The target was a DUF3127 domain-containing protein from Capnocytophaga gingivalis: MELQGRIKLITPIQEYGANGFRKRELIIVTEEQYPQTISLEFTQGNCELLNGYQPGQVVKVTFDVRGREWTNPQGETKYFNSLVAWRIVNVEAQAQAPVQASTQATPPPPPPAQAPQGGTTFTPQPAVAPSGNDLEDDGLPF

The starting design was a 73-residue minibinder: SNHMSFEELYALVEKLVEKGAKKLRSKEAIVRYVMKELSYTLDENFDDNDEVADLAFDYAEYYAEKVLEELAQ

Computed backbone of the complex, before any changes:
Amino acid sequence: MELQGRIKLITPIQEYGANGFRKRELIIVTEEQYPQTISLEFTQGNCELLNGYQPGQVVKVTFDVRGREWTNPQGETKYFNSLVAWRIVNVEAQAQAPVQASTQATPPPPPPAQAPQGGTTFTPQPAVAPSGNDLEDDGLPF
Amino acid sequence: SNHMSFEELYALVEKLVEKGAKKLRSKEAIVRYVMKELSYTLDENFDDNDEVADLAFDYAEYYAEKVLEELAQ
């Protein structure tokens, strides 16, 4: 799946646990009549794909939709969705940046990143987890 | 309530993944086992636990895949 939007924020790479799990968030705002603010996550080696990007750039992001459920001990089922991105391209650079066609036809460089590199550790805001997937289905052949 | 740090949560996830990997052969089965085993711990230690459960899912999937890859070597 693909979305196009203007980069609002790129978070620092966050590491979790003792085994090298890394995540990074990209926040884009879609350029449409009713703009949507969308969070996409990049994991592991994909975190570095964002190194060449800055807030203010218009990008196209390719991602998969991931979903899961968890049921808490009270029997409440929660649903989680995430957009897991694995490709990003700059739309303006992809459209044209013909440095060789003319000496000064290139657009100005993108502005520096304006989003603060604030500690974007996930605030623990626990919510009820997804479905009751408990019991005997684990390890069964079907 | 009894509050657990995120470092303690991730260490518990690692332990449960390793335990699940002794009998279970797929990432999905291991993660299901882990999240079932965590359900009371999450409820007891975190007042609003949706985000914590989602983080635990993410880490459990990552670590289960890593453990299964190591076992396949």
């Amino acid at each position: 799946m693909e979305l196009q939007g203007r980069i609002k924020l790129i978070t620092p790479i966050q590491e979790y646990g003792a085994n090298g799990f890394r995540k990074r968030e990209l926040i884009i705002v879609t350029e449409e009549q009713y703009p949507q603010t969308i969070s996409l996550e990049f994991t592991q080696g994909n975190c570095e794909l964002l190194n060449g990007y800055q807030p203010g750039q218009v990008v196209k992001v390719t991602f998969d939709v991931r979903g899961r459920e968890w049921t808490n001990p009270q029997g409440e089922t929660k649903y989680f969705n995430s957009l897991v991105a694995w490709r990003i391209v700059n739309v303006e650079a992809q459209a044209q940046a013909p440095v060789q066609a003319s000496t000064q036809a290139t657009p100005p460089p993108p502005p520096p990143a304006q989003a603060p590199q604030g500690g974007t550790t996930f605030t623990p805001q626990p919510a009820v987890a997804p479905s009751g997937n408990d019991l005997e289905d684990d390890g069964l052949p079907f | 309530s009894n509050h657990m740090s995120f470092e303690e949560l991730y260490a518990l996830v690692e332990k449960l993944v390793e335990k699940g990997a002794k009998k279970l052969r797929s990432k999905e089965a291991i993660v299901r086992y882990v999240m079932k085993e965590l359900s009371y711990t999450l409820d007891e230690n975190f007042d609003d636990n949706d985000e914590v459960a989602d983080l635990a899912f993410d880490y459990a999937e990552y670590y289960a895949e890593k453990v299964l890859e190591e076992l396949a070597q």

The site lay across the target's strands and adjoining loops. Target W70 and F80 offered an aromatic surface to binder helices 2 and 3, target K23, R66 and R68 faced acidic residues on helix 3, and the target stretch from Y16 to F21 met helices 1 and 3. All structures and binding effects described here were computed, not measured.

The first design replaced A with L at binder position 29 and D with E at position 47, and was predicted to bind as avidly as the start. Binder A29 had only grazed target G139, and neither new side chain found a lasting partner. The start remained the best design so far.

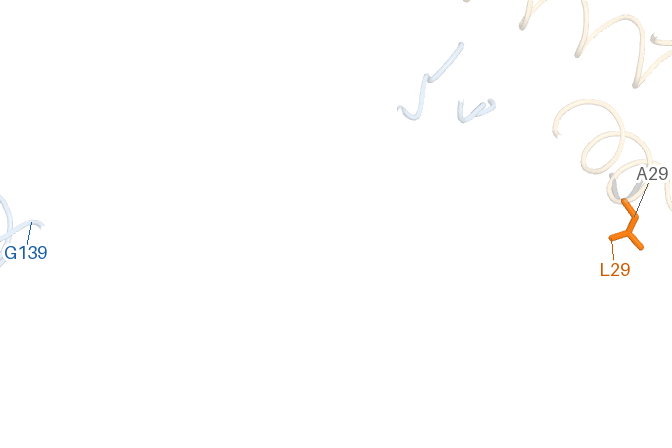
A to L at position 29 near target G139, with the old side chain gray, the new one orange and the target blue. Each close-up shows one of several predicted models, with close polar atoms joined by dashes; the discussion ignores those that don't recur across predictions.

Per the model, D to Y at position 54 with F to L at position 57 probably left affinity unchanged. Binder Y54 gave up a salt bridge to target R68 but hydrogen-bonded to E41 and lay against R68, F80 and S82. The smaller binder L57 kept target R68 and lost E69 and W70. Gains and losses may have cancelled.

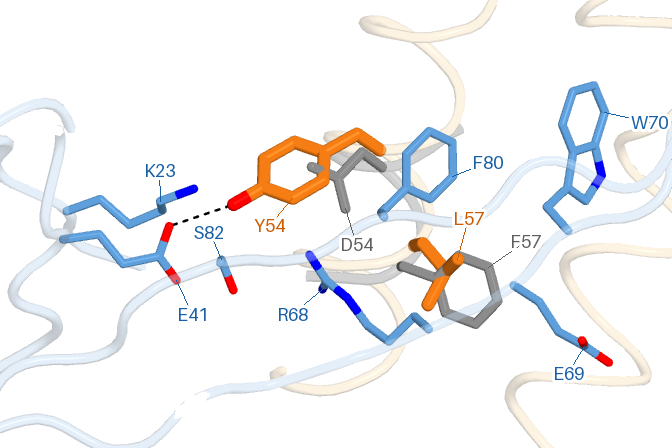
D to Y at position 54 and F to L at position 57, with target E41, R68, W70 and F80.

After Y to L at position 33 and V to L at position 52, the modeled interface was plausibly as stable as before. Neither position held a steady contact. The binder shifted and shed contacts elsewhere with target W70, P73 and Q74, at no evident cost.

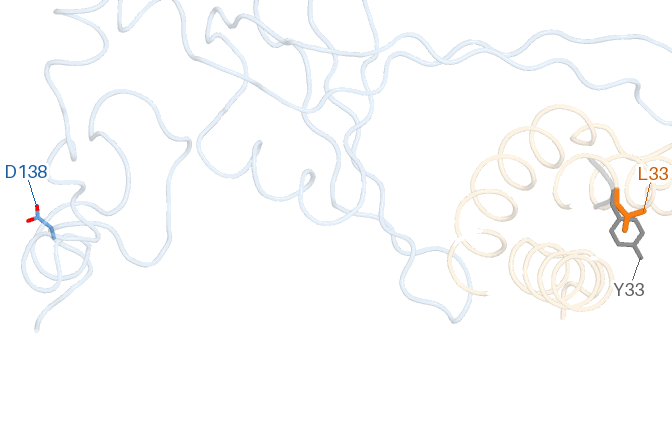
Y to L at position 33, with target D138.

The design with K to N at position 36 and N to D at position 49 was expected to bind as well as the start. Position 36 stayed off the interface. Binder D49, in a loop, remained against target W70 and added a salt bridge to K78, perhaps too exposed to water to contribute much.

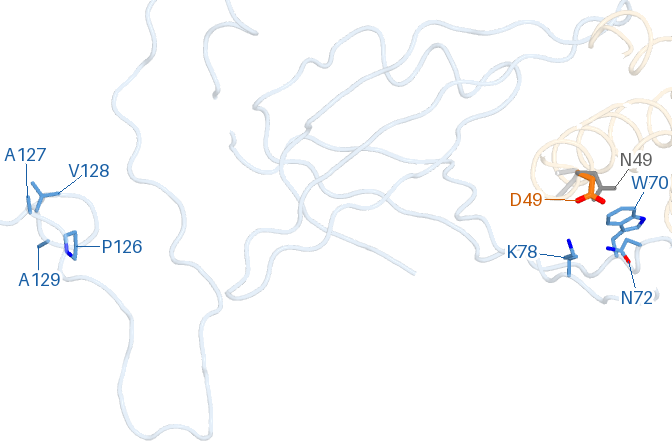
N to D at position 49, with target W70, N72 and K78.

The predicted effect of D to W at position 50 with Y to Q at position 62 was neutral. The tryptophan extended its reach beyond target K78 and F80 to W70, N72, E76 and T77. The glutamine kept only target F21, losing G20, Q44 and a hydrogen bond to the N19 backbone. One end of helix 3 may have gained what the other lost.

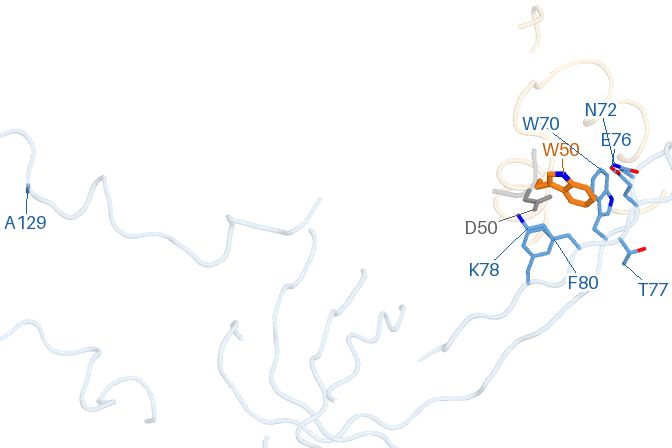
D to W at position 50, with target W70, N72, K78 and F80.

The modeled complex suggested that A to K at position 29 with R to N at position 32 did not change binding. These helix 2 positions lost touch with target G139 and D138, respectively, which implied that those contacts near the target's C-terminus mattered little.

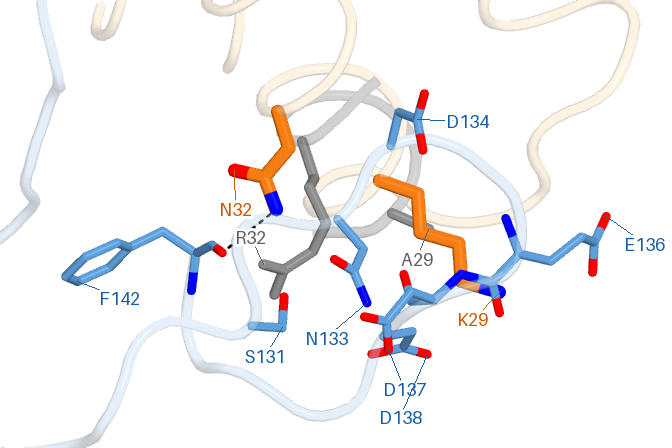
A to K at position 29 and R to N at position 32, with target E136, D137 and D138.

With E to R at position 14 and N to V at position 49, the binder was predicted to hold the target just as the start did. Despite the charge reversal, binder R14 still hydrogen-bonded to target N19, though the bond to the A18 backbone disappeared. Valine rested on target W70 as asparagine had.

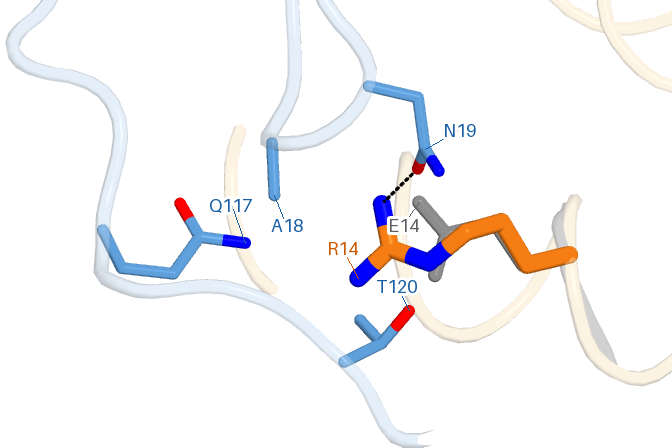
E to R at position 14, with target A18 and N19 and the old binder overlaid on the new pose.

According to the model, K to Q at position 36 probably did not alter affinity. Neither side chain engaged the target, so removing this charge from helix 2 broke no direct interaction.

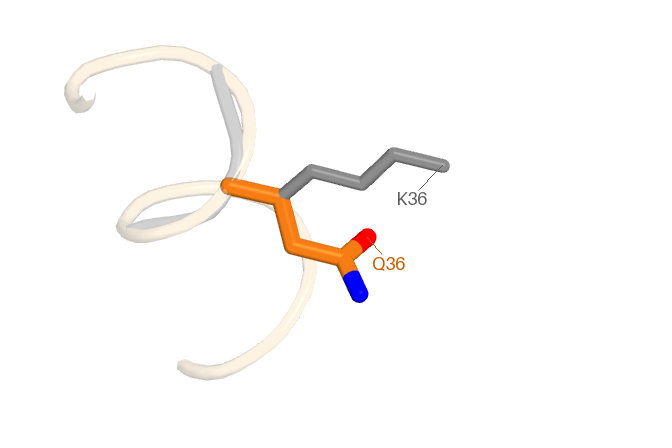
K to Q at position 36, overlaid on the new pose, with no target residue near enough to draw.

Following K to N at position 36 and D to K at position 58, the computed interface was about as stable as before. Position 36 again made no contact. Binder D58 had formed salt bridges with target K23, R66 and R68 while sitting near the acidic E41. Lysine inverted that arrangement, pairing with target E41 and hydrogen-bonding to S82 while lying near the positive K23 and R68. This mixed patch apparently offered a partner to either charge.

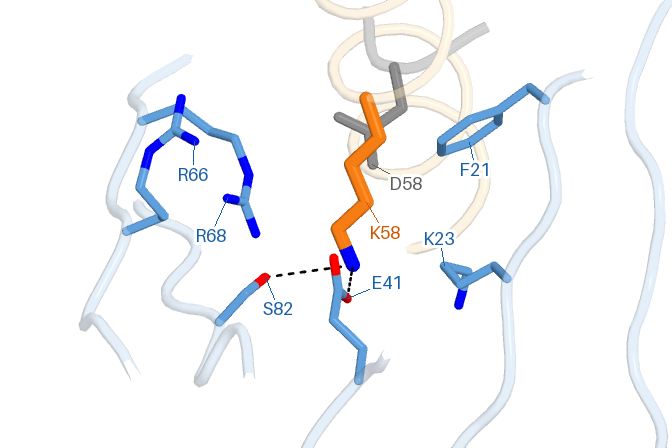
D to K at position 58, with target K23, E41, R66, R68 and S82.

The design carrying Y to R at position 63 was expected to match the start in binding. Arginine lay against target N19 as tyrosine had, suggesting that a ring was unnecessary there. Binder E14 and Y59 lost their hydrogen bonds to the backbone of target A18 without apparent penalty.

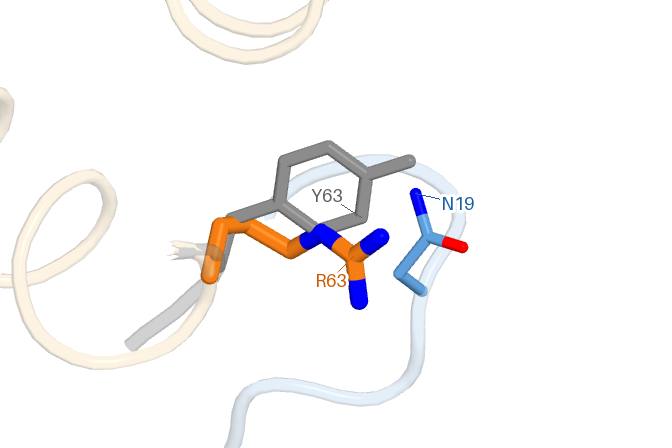
Y to R at position 63, with target N19.

The predicted effect of F to M at position 6 with A to I at position 53 was strongly positive, making this the best design so far. Position 6 had no steady contact before or after. Binder I53 touched the same target residues as alanine, W70 and F80, but its larger, branched side chain plausibly filled the space against those rings better. That made it the likelier cause, although the pose moved and neither replacement was tried alone. Both were carried forward.

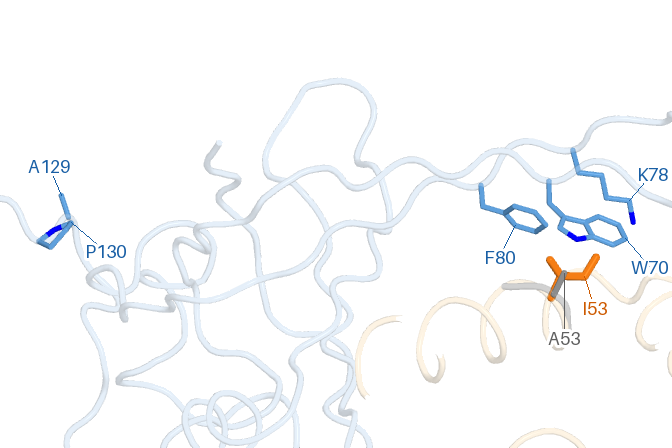
A to I at position 53, with target W70, K78 and F80.

The modeled complex suggested that F to Q at position 57 with Y to L at position 63 greatly loosened binding, and the pair was dropped. Binder Q57 kept target R68 but lost W70. Binder L63 still touched target N19, while binder E14 lost its hydrogen bond there. Leucine at position 57 had also lost target W70 in a neutral design, so that loss alone was an incomplete explanation. Glutamine's polarity may have hurt, but the accompanying replacements and backgrounds differed too.

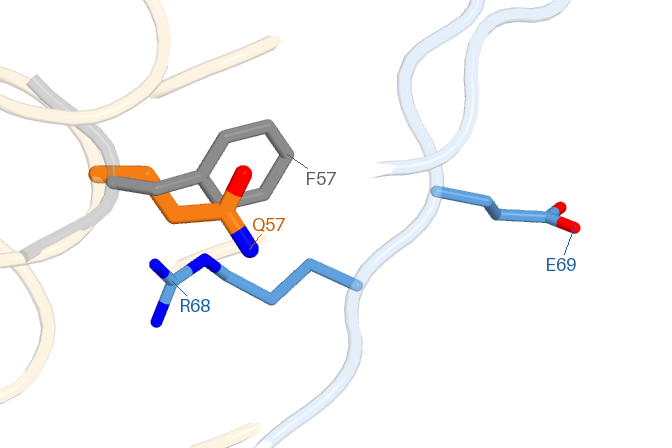
F to Q at position 57, overlaid on the new pose, with target R68 and E69.

The design with D to N at position 48 was predicted to bind as avidly as the best design so far and was not kept. This loop residue lost a hydrogen bond to target N72 but retained its contact with W70 and its backbone hydrogen bond to K78, neither of which required a charge.

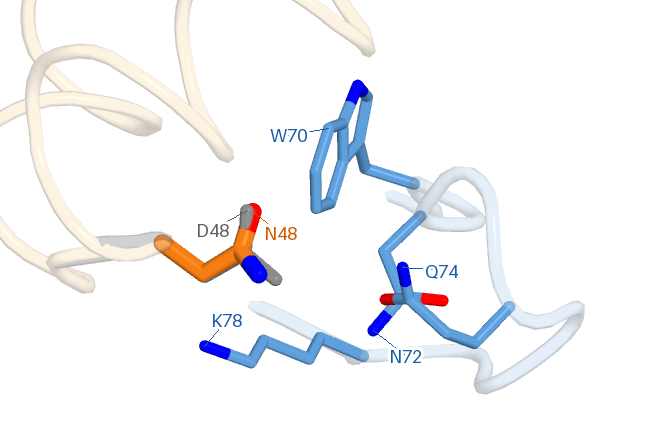
D to N at position 48, overlaid on the new pose, with target W70, N72 and K78.

Per the model, E to D at position 14 with D to Q at position 54 probably boosted affinity, and both joined the best design so far. The shorter binder D14 kept the hydrogen bond to target N19. Binder Q54 lost the salt bridge to target R68 but preserved a backbone hydrogen bond to it and the contact with F80. In the shifted pose, binder M6 and L55 also met target L135. These contacts did not clearly explain the gain or assign it to either replacement.

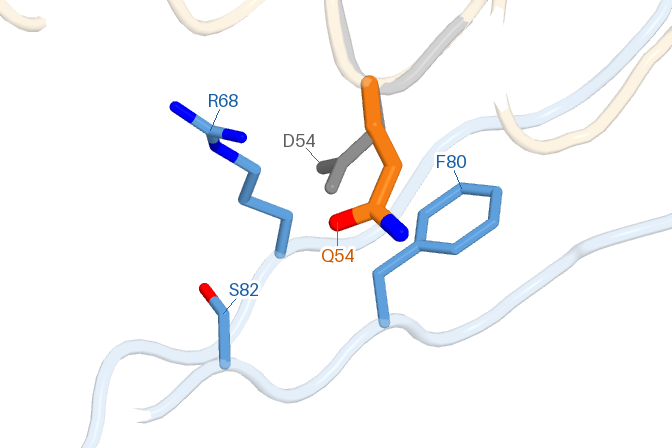
D to Q at position 54, overlaid on the new pose, with target R68, F80 and S82.

After D to H at position 43, the modeled interface was plausibly more stable, and the replacement was carried forward. Histidine stayed against target P73 but gave up the hydrogen bond to Q74. Binder S39 gained contact with target W70, while the contacts with target L135 vanished. A ring may have suited the proline surface better than a carboxylate, or let helix 2 settle more favorably.

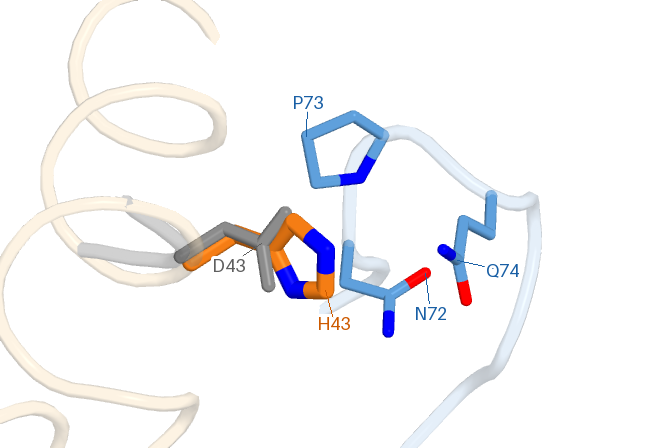
D to H at position 43, with target N72, P73 and Q74.

The design with Y to F at position 40 was expected to bind as tightly as the best design so far, so tyrosine stayed. Both rings rested on target P73, and the hydroxyl seemed dispensable.

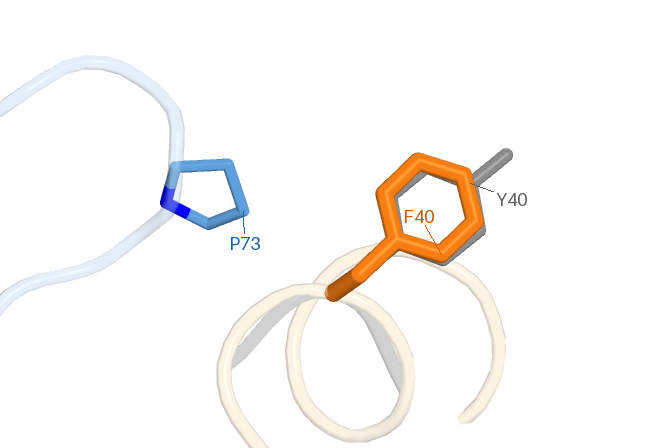
Y to F at position 40, with target P73.

The predicted effect of D to N at position 48 with D to Y at position 58 was strongly negative, and neither was kept. Binder N48 again lost target N72, a change tolerated earlier, which pointed toward position 58. There, tyrosine lay against target F21, K23, E41 and S82 and hydrogen-bonded to S82, but formed no salt bridge. Binder Q54 also lost its hydrogen bonds to target R68. Since lysine had been tolerated in the starting background, the likely problem was a bulky, uncharged ring among charged neighbors.

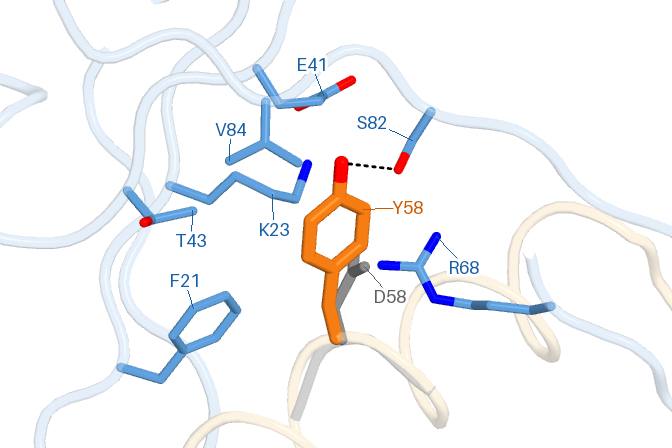
D to Y at position 58, overlaid on the new pose, with target F21, K23, E41, R68 and S82.

The best design overall carried M6, D14, H43, I53 and Q54, and was predicted to bind far better than the start, with a confidently modeled interface: SNHMSMEELYALVDKLVEKGAKKLRSKEAIVRYVMKELSYTLHENFDDNDEVIQLAFDYAEYYAEKVLEELAQ

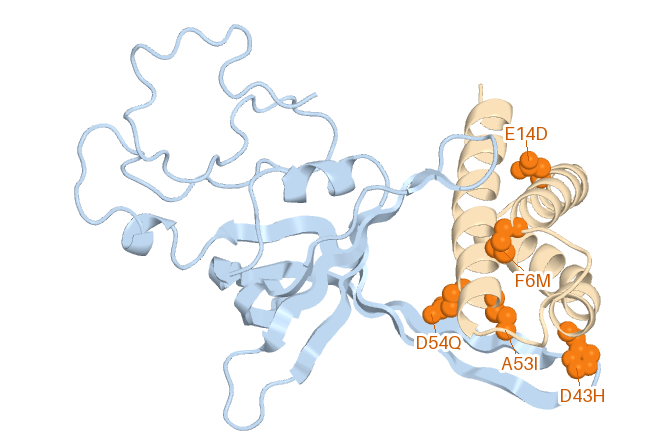
The final complex, with the target pale blue, the binder pale orange and side chains differing from the start as orange spheres.

The predictions favored hydrophobic cover for target W70 and F80, centered on binder I53 (introduced together with M6) and F57, with M35 and L42 alongside. Against target P73, they favored histidine over aspartate at binder position 43 and accepted tyrosine or phenylalanine at position 40. The target's charged patch suited a charged residue at binder position 58, while neutral Q54 was favored in combination with D14. Binder Y10, D14, Y59, Y62 and Y63 covered the target stretch from Y16 to F21, where several individual hydrogen bonds appeared expendable.

Replacements at peripheral binder positions such as 29, 33, 36 and 47 offered no predicted benefit, and extra contacts did not reliably bring one. The choices to avoid, each inferred from a paired replacement, were a polar side chain at binder position 57, at least alongside L63, and a bulky uncharged ring at position 58.